Editing a nanobody against a Pseudomonas DUF2188 domain

The surface covered by this nanobody comprised a strand, one face of a helix and the adjoining loops of a DUF2188 domain-containing protein from Pseudomonas. In the starting model, the binder's CDR2 loop lay along the strand and reached onto the helix, CDR1 touched the helix, and CDR3 covered its far end and the stretch beyond. All structures and changes in binding described here were computed, and none was measured.

The target sequence was: MSGNYPFVVHYRLHGQAHSVEVESASEAFTPSQARTHVESLHTSVNSSDITDISVSAGQQGGPSEPGHKQAS

The starting nanobody was: QVQLQESGGGLVQAGGSLRLTCALSERVSSIQVMGWFRQPPGKEREFVASLLLDGLVTHYTDSVKGRFTISRDNAENTLYLQMNSLKTEDTAVYYCAAYEYDYSRGGMEVTYWGQGTQVTVSS

In silico complex, binder last:
Amino acid sequence: MSGNYPFVVHYRLHGQAHSVEVESASEAFTPSQARTHVESLHTSVNSSDITDISVSAGQQGGPSEPGHKQAS
Amino acid sequence: QVQLQESGGGLVQAGGSLRLTCALSERVSSIQVMGWFRQPPGKEREFVASLLLDGLVTHYTDSVKGRFTISRDNAENTLYLQMNSLKTEDTAVYYCAAYEYDYSRGGMEVTYWGQGTQVTVSS
């Protein structure tokens, strides 16, 4: 039983902030899975250059944009 | 020696569909991610889609979202790319790729490439 569950991975690469959207078959998506994914996006980069990995739930049509200075 | 072999390419009219298949010659436990790249005529090879095998986590380049689906049959050791609503811009040689962690460098690498399969989308 599964659907596509959206997540956003946040990380730094060489001090610069990045984010990427992904979809998982599972409601569980761990920082370890996120690290492997981000490392696959940056194959010329050492793993140690990717820091501050965190995962948040992706948007599924909620009431507002997660960008959020103006969250209600 | 592990080999990746693509099939399913061909000539198709715009709006049509193709399904690419990538067969691995043997199971390799160190492969963590698989994906598809493409090289359009006169351009550099570019990323299309990836699948993290743990949790089946997918990522797509923006131009194919909603039209292409990457998937895997673990029992047959096979990766697929279902390509729907094809456009002439999708014309390219498509390559299957498999990634491993390189412990000596400390990072992920594409360590296996297929030979490529031609997809030509006519208007």
């Amino acid at each position: 039983m599964s659907g596509n569950y959206p997540f956003v991975v946040h990380y730094r690469l060489h001090g610069q902030a990045h984010s990427v959207e992904v979809e998982s078959a599972s409601e569980a998506f761990t920082p370890s899975q996120a690290r492997t994914h981000v490392e696959s996006l940056h194959t010329s980069v050492n793993s140690s250059d990717i820091t501050d990995i965190s995962v948040s739930a992706g948007q599924q049509g909620g009431p507002s944009e997660p960008g959020h200075k103006q969250a209600s | 020696q592990v080999q990746l072999q693509e099939s399913g390419g061909g000539l198709v009219q715009a709006g049509g569909s193709l399904r690419l298949t990538c067969a691995l010659s043997e199971r390799v436990s160190s492969i963590q991610v698989m994906g598809w790249f493409r090289q359009p005529p006169g351009k550099e090879r570019e990323f299309v889609a990836s699948l993290l095998l743990d949790g089946l986590v997918t990522h797509y380049t923006d131009s194919v979202k909603g039209r292409f689906t990457i998937s895997r049959d673990n029992a047959e050791n096979t990766l697929y790319l279902q390509m729907n609503s094809l456009k002439t811009e999708d014309t390219a040689v498509y390559y299957c790729a498999a990634y491993e962690y390189d412990y000596s460098r400390g990072g992920m690498e594409v360590t296996y490439w297929g030979q490529g399969t031609q997809v030509t989308v006519s208007s």

Residues are numbered sequentially along each chain, not by an antibody numbering scheme. Each round edited the working design, meaning the best one so far, and was judged against it.

Round 1 tried Q32F in CDR1, which was flagged for a possible loss of affinity in the prediction. The binder's glutamine had rested against T36 on the target helix, whereas phenylalanine only grazed it. A rigid ring may have fitted this spot less well than a flexible polar chain. The edit was dropped.

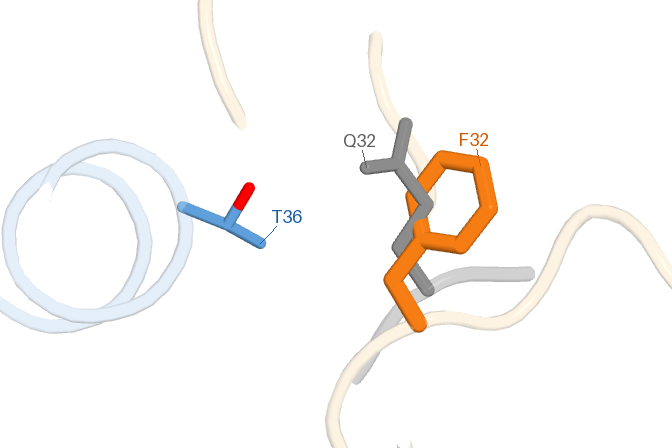
Q32F beside the target's T36, with the old side chain in gray, the new one in orange and target residues in blue. Only one of the repeated predictions is pictured each time, with dashes for its possible hydrogen bonds; the discussion ignores those that don't recur across predictions.

Round 2 combined G55P in CDR2 with G106T in CDR3. Compared with the working design, this binder showed a large loss of predicted affinity. Both glycines had made backbone-to-backbone hydrogen bonds, G55 with the target's A25 and G106 with its S47, and the variant could not be placed on the target with confidence. Glycine allows backbone angles that proline and threonine resist, and proline also lacks an amide hydrogen. Either edit could have distorted its loop, and neither was kept.

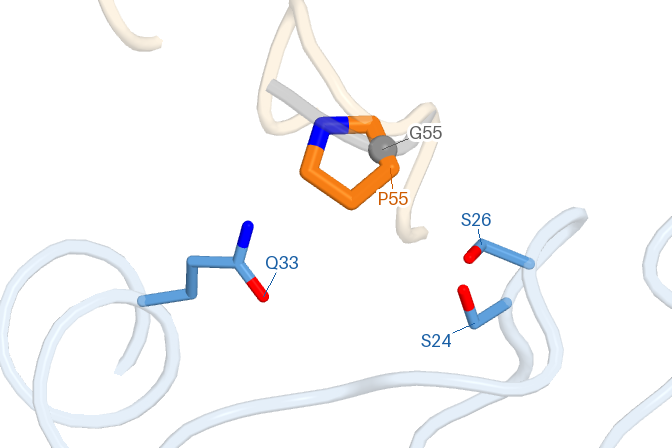
G55P with the target's S24, S26 and Q33.

Round 3 made Y99F and M108I, both in CDR3. Versus the working design, the pair was predicted to bind far worse. Phenylalanine lay against the target's S40 and T43 just as tyrosine had. Methionine had touched the target's E39 and S40, while isoleucine kept E39, added a backbone hydrogen bond to it and left S40. The binder's F47 reached the target's L41, but its Q32, Y101 and R105 lost contacts. This round alone could not divide the blame, and the pair was discarded.

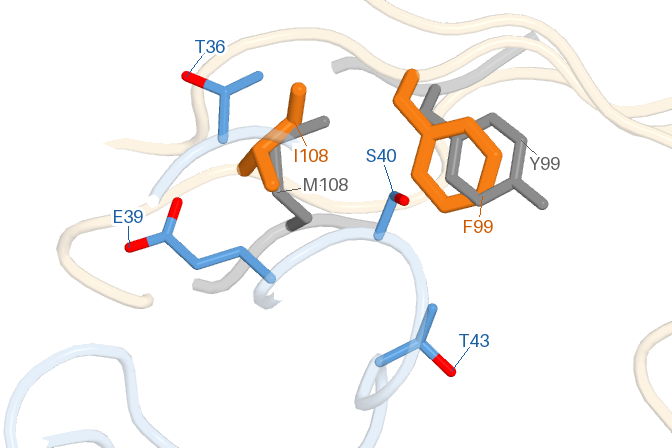
M108I and Y99F among the target's T36, E39, S40 and T43.

Round 4 paired V57S in CDR2 with G107Q in CDR3. With these edits, the binder was predicted to grip the target better. Valine had sat against the target's V22, S24 and F29. Serine gave up V22 but hydrogen-bonded to the target's H37, which a hydrocarbon side chain cannot do. Glutamine settled against the target's S44 and V45, in a region glycine had hardly reached.

Elsewhere, the binder's F47 met L41, its L52 met H37, and its K65 formed a salt bridge with the target's E21. The binder's Q32 and D54 lost packing, and G55 lost its bond to A25. The gains apparently outweighed the losses, though neither edit could be credited alone. Both entered the working design.

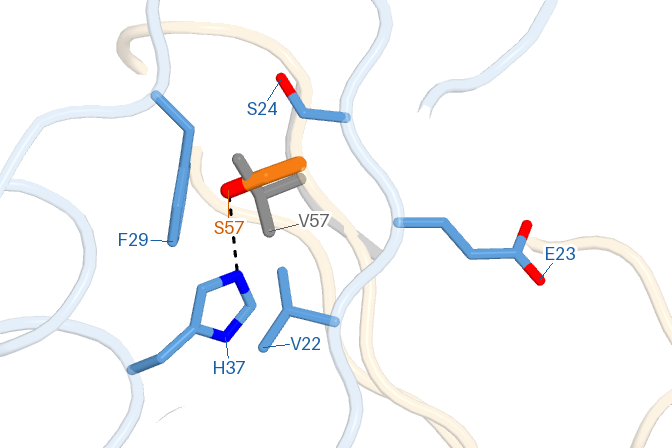
V57S with the target's V22, E23, S24, F29 and H37.

Round 5 tested L56F in CDR2, and the variant brought neither gain nor loss in predicted binding. Leucine had only brushed the target's E23, S24 and A25, and phenylalanine was similarly loose beside E23 and A25. Extra hydrophobic surface probably had little to press against here, so leucine stayed.

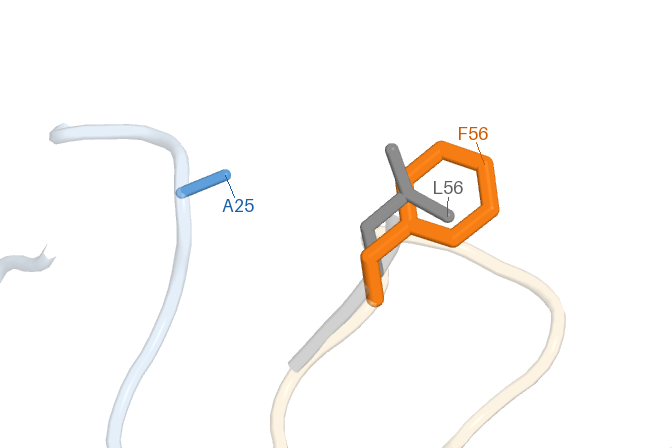
L56F near the target's A25.

Round 6 tried Y99F by itself. According to the prediction, it bound better than the working design. Both rings lay against the target's S40 and T43, so the contacts did not explain the gain. One possibility is that tyrosine's hydroxyl was partly shielded from water without a good bonding partner. Y99F was carried forward. The result also cast suspicion on M108I in round 3, although the surrounding design had since changed.

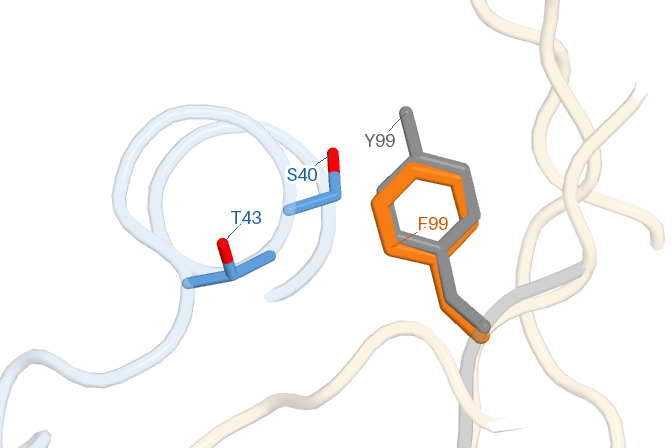
Y99F against the target's S40 and T43.

Round 7 introduced T58K in CDR2, and the prediction flagged it as probably neutral for affinity. Lysine preserved threonine's backbone-to-backbone hydrogen bond with the target's E23 but formed no salt bridge with that glutamate. The binder's D54 lost a backbone hydrogen bond to the target's Q33 at no evident cost. Position 58 seemed to work through its main chain, and threonine was retained.

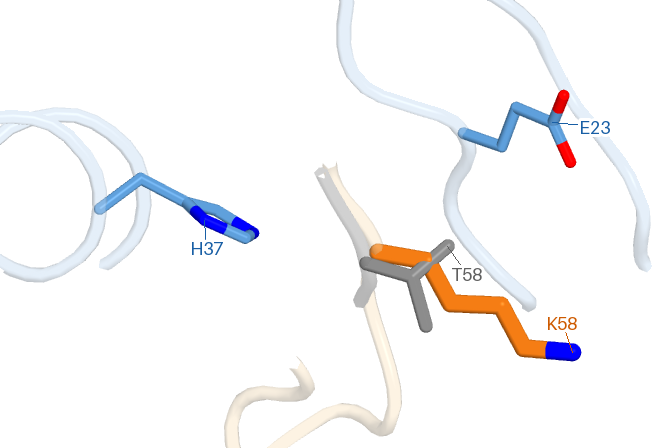
T58K with the target's E23 and H37.

Round 8 combined T58V with F99L. Compared with the working design, this binder showed essentially no change in predicted affinity. Valine kept the backbone bond to the target's E23 and added side-chain contact with it. Leucine held the target's S40 but fell short of T43. The binder's L56 gained a backbone bond with A25, while D54 again lost its bond to Q33. The edits may have been individually harmless or may have cancelled out, and neither was adopted.

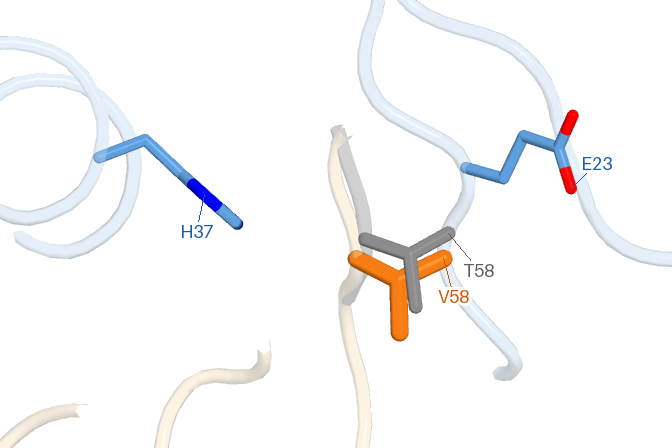
T58V with the target's E23 and H37.

Round 9 made L52G in CDR2. Versus the working design, it was predicted to bind much worse. Leucine had spanned Q33, T36 and H37 on the target helix, and without it the model found no reliable binding arrangement. Removing the side chain probably left a hollow in the interface and may also have loosened the loop. Leucine remained.

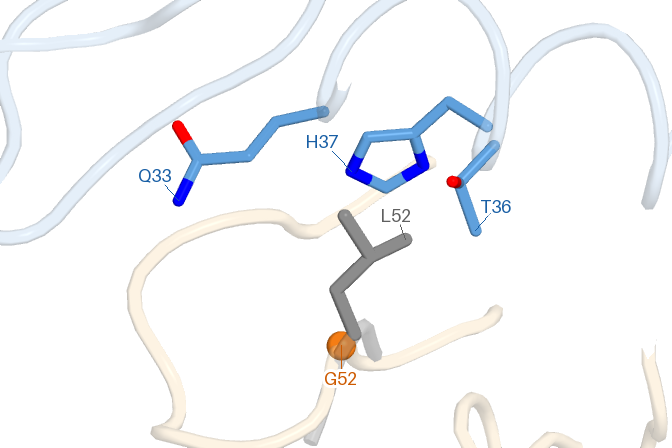
L52G, laid onto the earlier design's pose, with the target's Q33, T36 and H37.

Round 10 paired Q32L in CDR1 with E109N in CDR3. With these edits, the modelled grip on the target was far weaker. Q32 had by now only skimmed the target's T36, while E109 had hydrogen-bonded to its S44. Neither replacement made a lasting contact, and the binder's V33 and Y101 lost contacts as F37, S50 and Q107 gained some. Shorter, uncharged asparagine may have been unable to stand in for glutamate, but Q32L could also have contributed. Both edits were dropped.

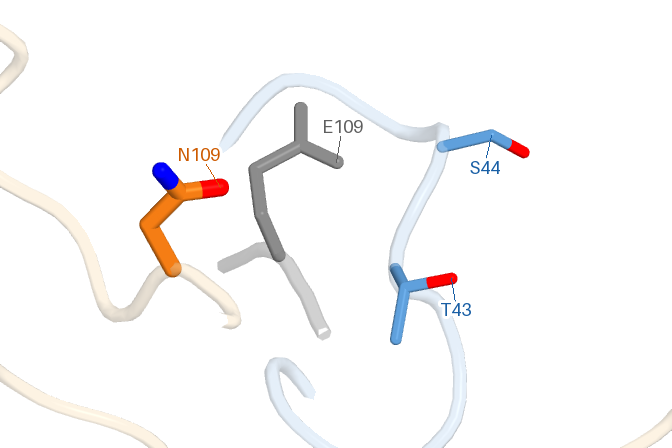
E109N near the target's T43 and S44.

Round 11 tested F99V with G106N, and the variant was set aside for weaker predicted binding. Valine touched the target's S40 but not T43. Asparagine kept glycine's backbone bonds to the target's S47 and added packing and a hydrogen bond with N46. The binder's M108 reached T36, while Y101 left E39. Leucine at 99 had also missed T43 without a net penalty, so that loss was not a sufficient explanation. Valine may have been too small, or asparagine may have strained the loop despite its new contacts.

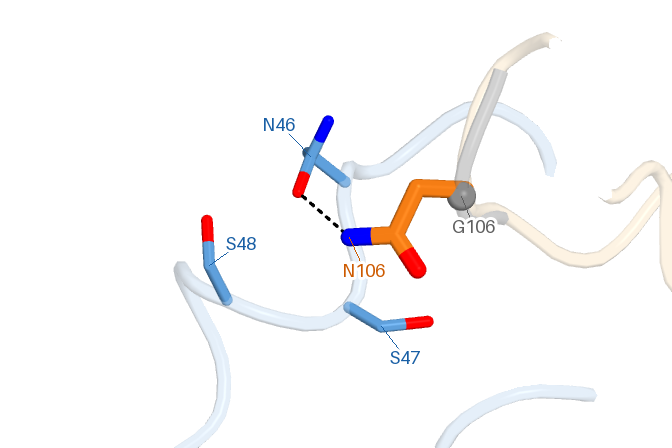
G106N with the target's N46, S47 and S48.

Round 12 tried Y101F in CDR3. According to the prediction, it bound about as well as the working design. The ring still lay against the target's E39 and S47, but the hydroxyl's bond to S47 disappeared, as did a backbone bond from the binder's G106 to that residue. These bonds seemed to be worth little, perhaps because water could replace them. Tyrosine stayed.

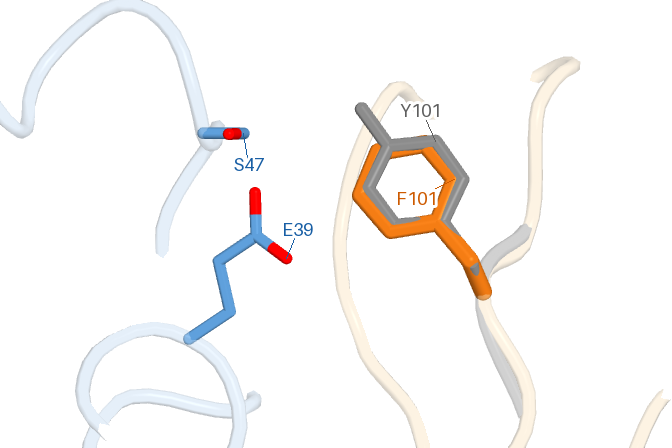
Y101F beside the target's E39 and S47.

Round 13 introduced M108Q, which the prediction flagged for a possible loss of affinity. Methionine had lain against the target's E39 and S40 and shared a backbone bond with S44. Glutamine shifted to T36 and E39, with a backbone bond to the latter. The binder's V33 and Y101 lost contacts, while F37, S50 and R105 gained them. Together with the isoleucine variant, this suggested a preference for a flexible, unbranched, nonpolar chain, though the reshuffled contacts gave no single cause. Methionine was kept.

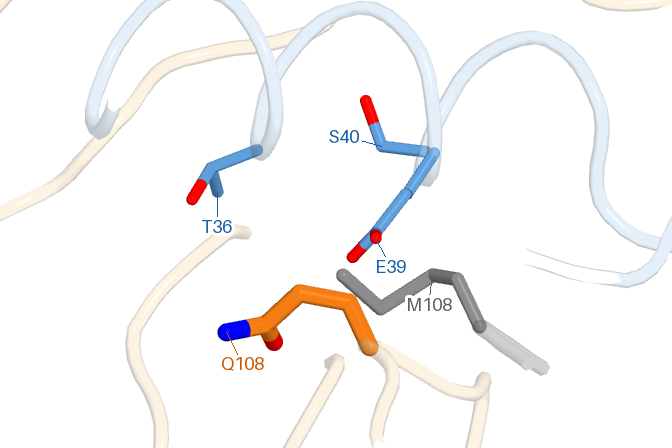
M108Q with the target's T36, E39 and S40.

Round 14 made H59L in CDR2. Compared with the working design, this binder showed a gain in predicted affinity. Histidine had touched the target's V20 and L41 and hydrogen-bonded to the backbone of E21. Leucine gave up that bond but nestled among V20, V22, H37 and L41, a largely hydrophobic patch between strand and helix that plausibly suited a nonpolar side chain.

The binder's F37 also reached T43, F47 reached S40, and S50 bonded to H37. Its V33 and Y101 lost the same contacts as in rounds 10 and 13, so those losses were unlikely to explain the earlier setbacks by themselves. H59L joined the working design.

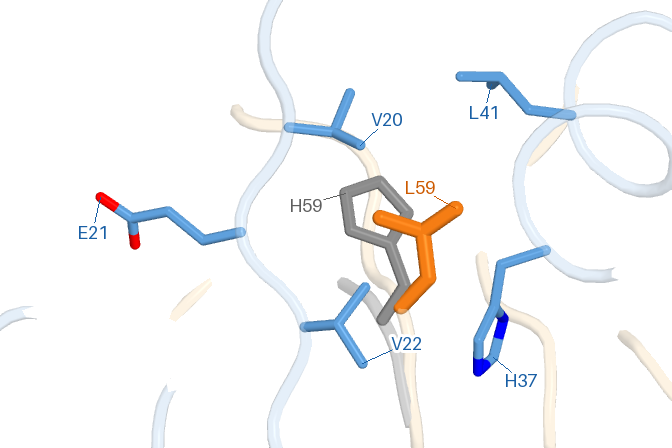
H59L among the target's V20, E21, V22, H37 and L41.

Round 15 tested L56M. Versus the working design, it was predicted to bind about equally well. Methionine, like leucine, made only glancing contact with the target's E23, S24 and A25. As with phenylalanine, the side chain appeared too peripheral to matter, and the edit was not adopted.

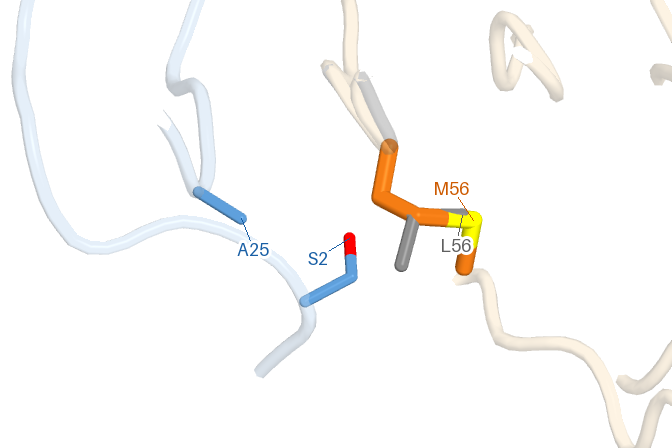
L56M near the target's S2 and A25.

Round 16 tried S50N in CDR2. With this edit, the binder was predicted to grip the target less well. Serine had hydrogen-bonded to the target's H37 and S40, whereas asparagine kept only H37. The binder's V33, S57 and Y101 gained contacts, but F37, F47 and R105 lost theirs with T43, S40 and N46, respectively. The larger amide probably fitted poorly where a compact hydroxyl had bridged neighboring turns of the helix. Serine stayed.

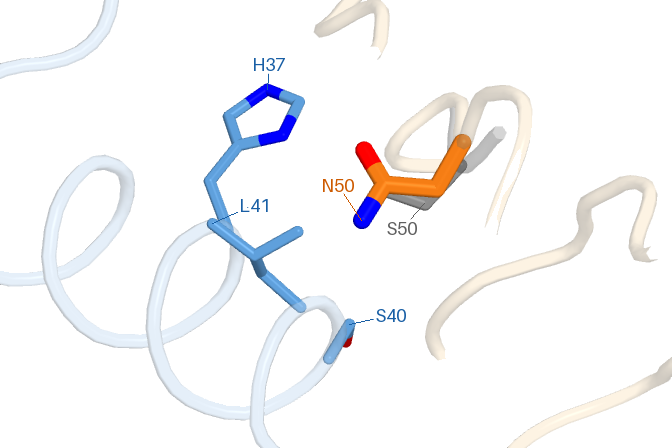
S50N with the target's H37, S40 and L41.

The best design overall was therefore the one from round 14, carrying V57S, H59L, Y99F and G107Q. It was predicted to bind far better than the starting nanobody, with a confidently modelled interface.

Its sequence was: QVQLQESGGGLVQAGGSLRLTCALSERVSSIQVMGWFRQPPGKEREFVASLLLDGLSTLYTDSVKGRFTISRDNAENTLYLQMNSLKTEDTAVYYCAAFEYDYSRGQMEVTYWGQGTQVTVSS

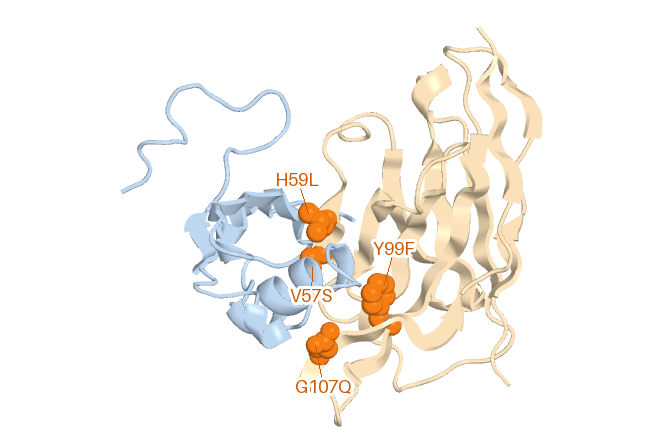
The final complex, with the target in pale blue, the binder in pale orange and the side chains that differ from the start as orange spheres.

Against this target, the predictions favored nonpolar side chains along the helix and its junction with the strand. The binder's L52 covered Q33, T36 and H37, its L59 filled the patch around V20, V22 and L41, and its F99 lay over S40 and T43, supported by framework residues F37 and F47. Methionine was preferred at binder position 108, beside T36 and E39. The target's H37 was well matched by small hydroxyl side chains at binder positions 50 and 57, although S57 was only tested together with Q107. Around this core, the binder's Q107 and R105 bonded to the target's V45 to S47 stretch, K65 paired with E21, and the backbone at 58 paired with E23.

The predictions argued against removing the side chain at binder position 52, enlarging 50, making 108 polar, restoring the hydroxyl at 99 or putting a ring at 32. Evidence from paired edits also counselled caution with proline at 55, replacements for G106 or E109, valine at 99 and isoleucine at 108. The substitutions tried at 56, 58 and 101 offered no predicted gain, and additional contacts helped less reliably than a side chain whose size and polarity matched its surroundings.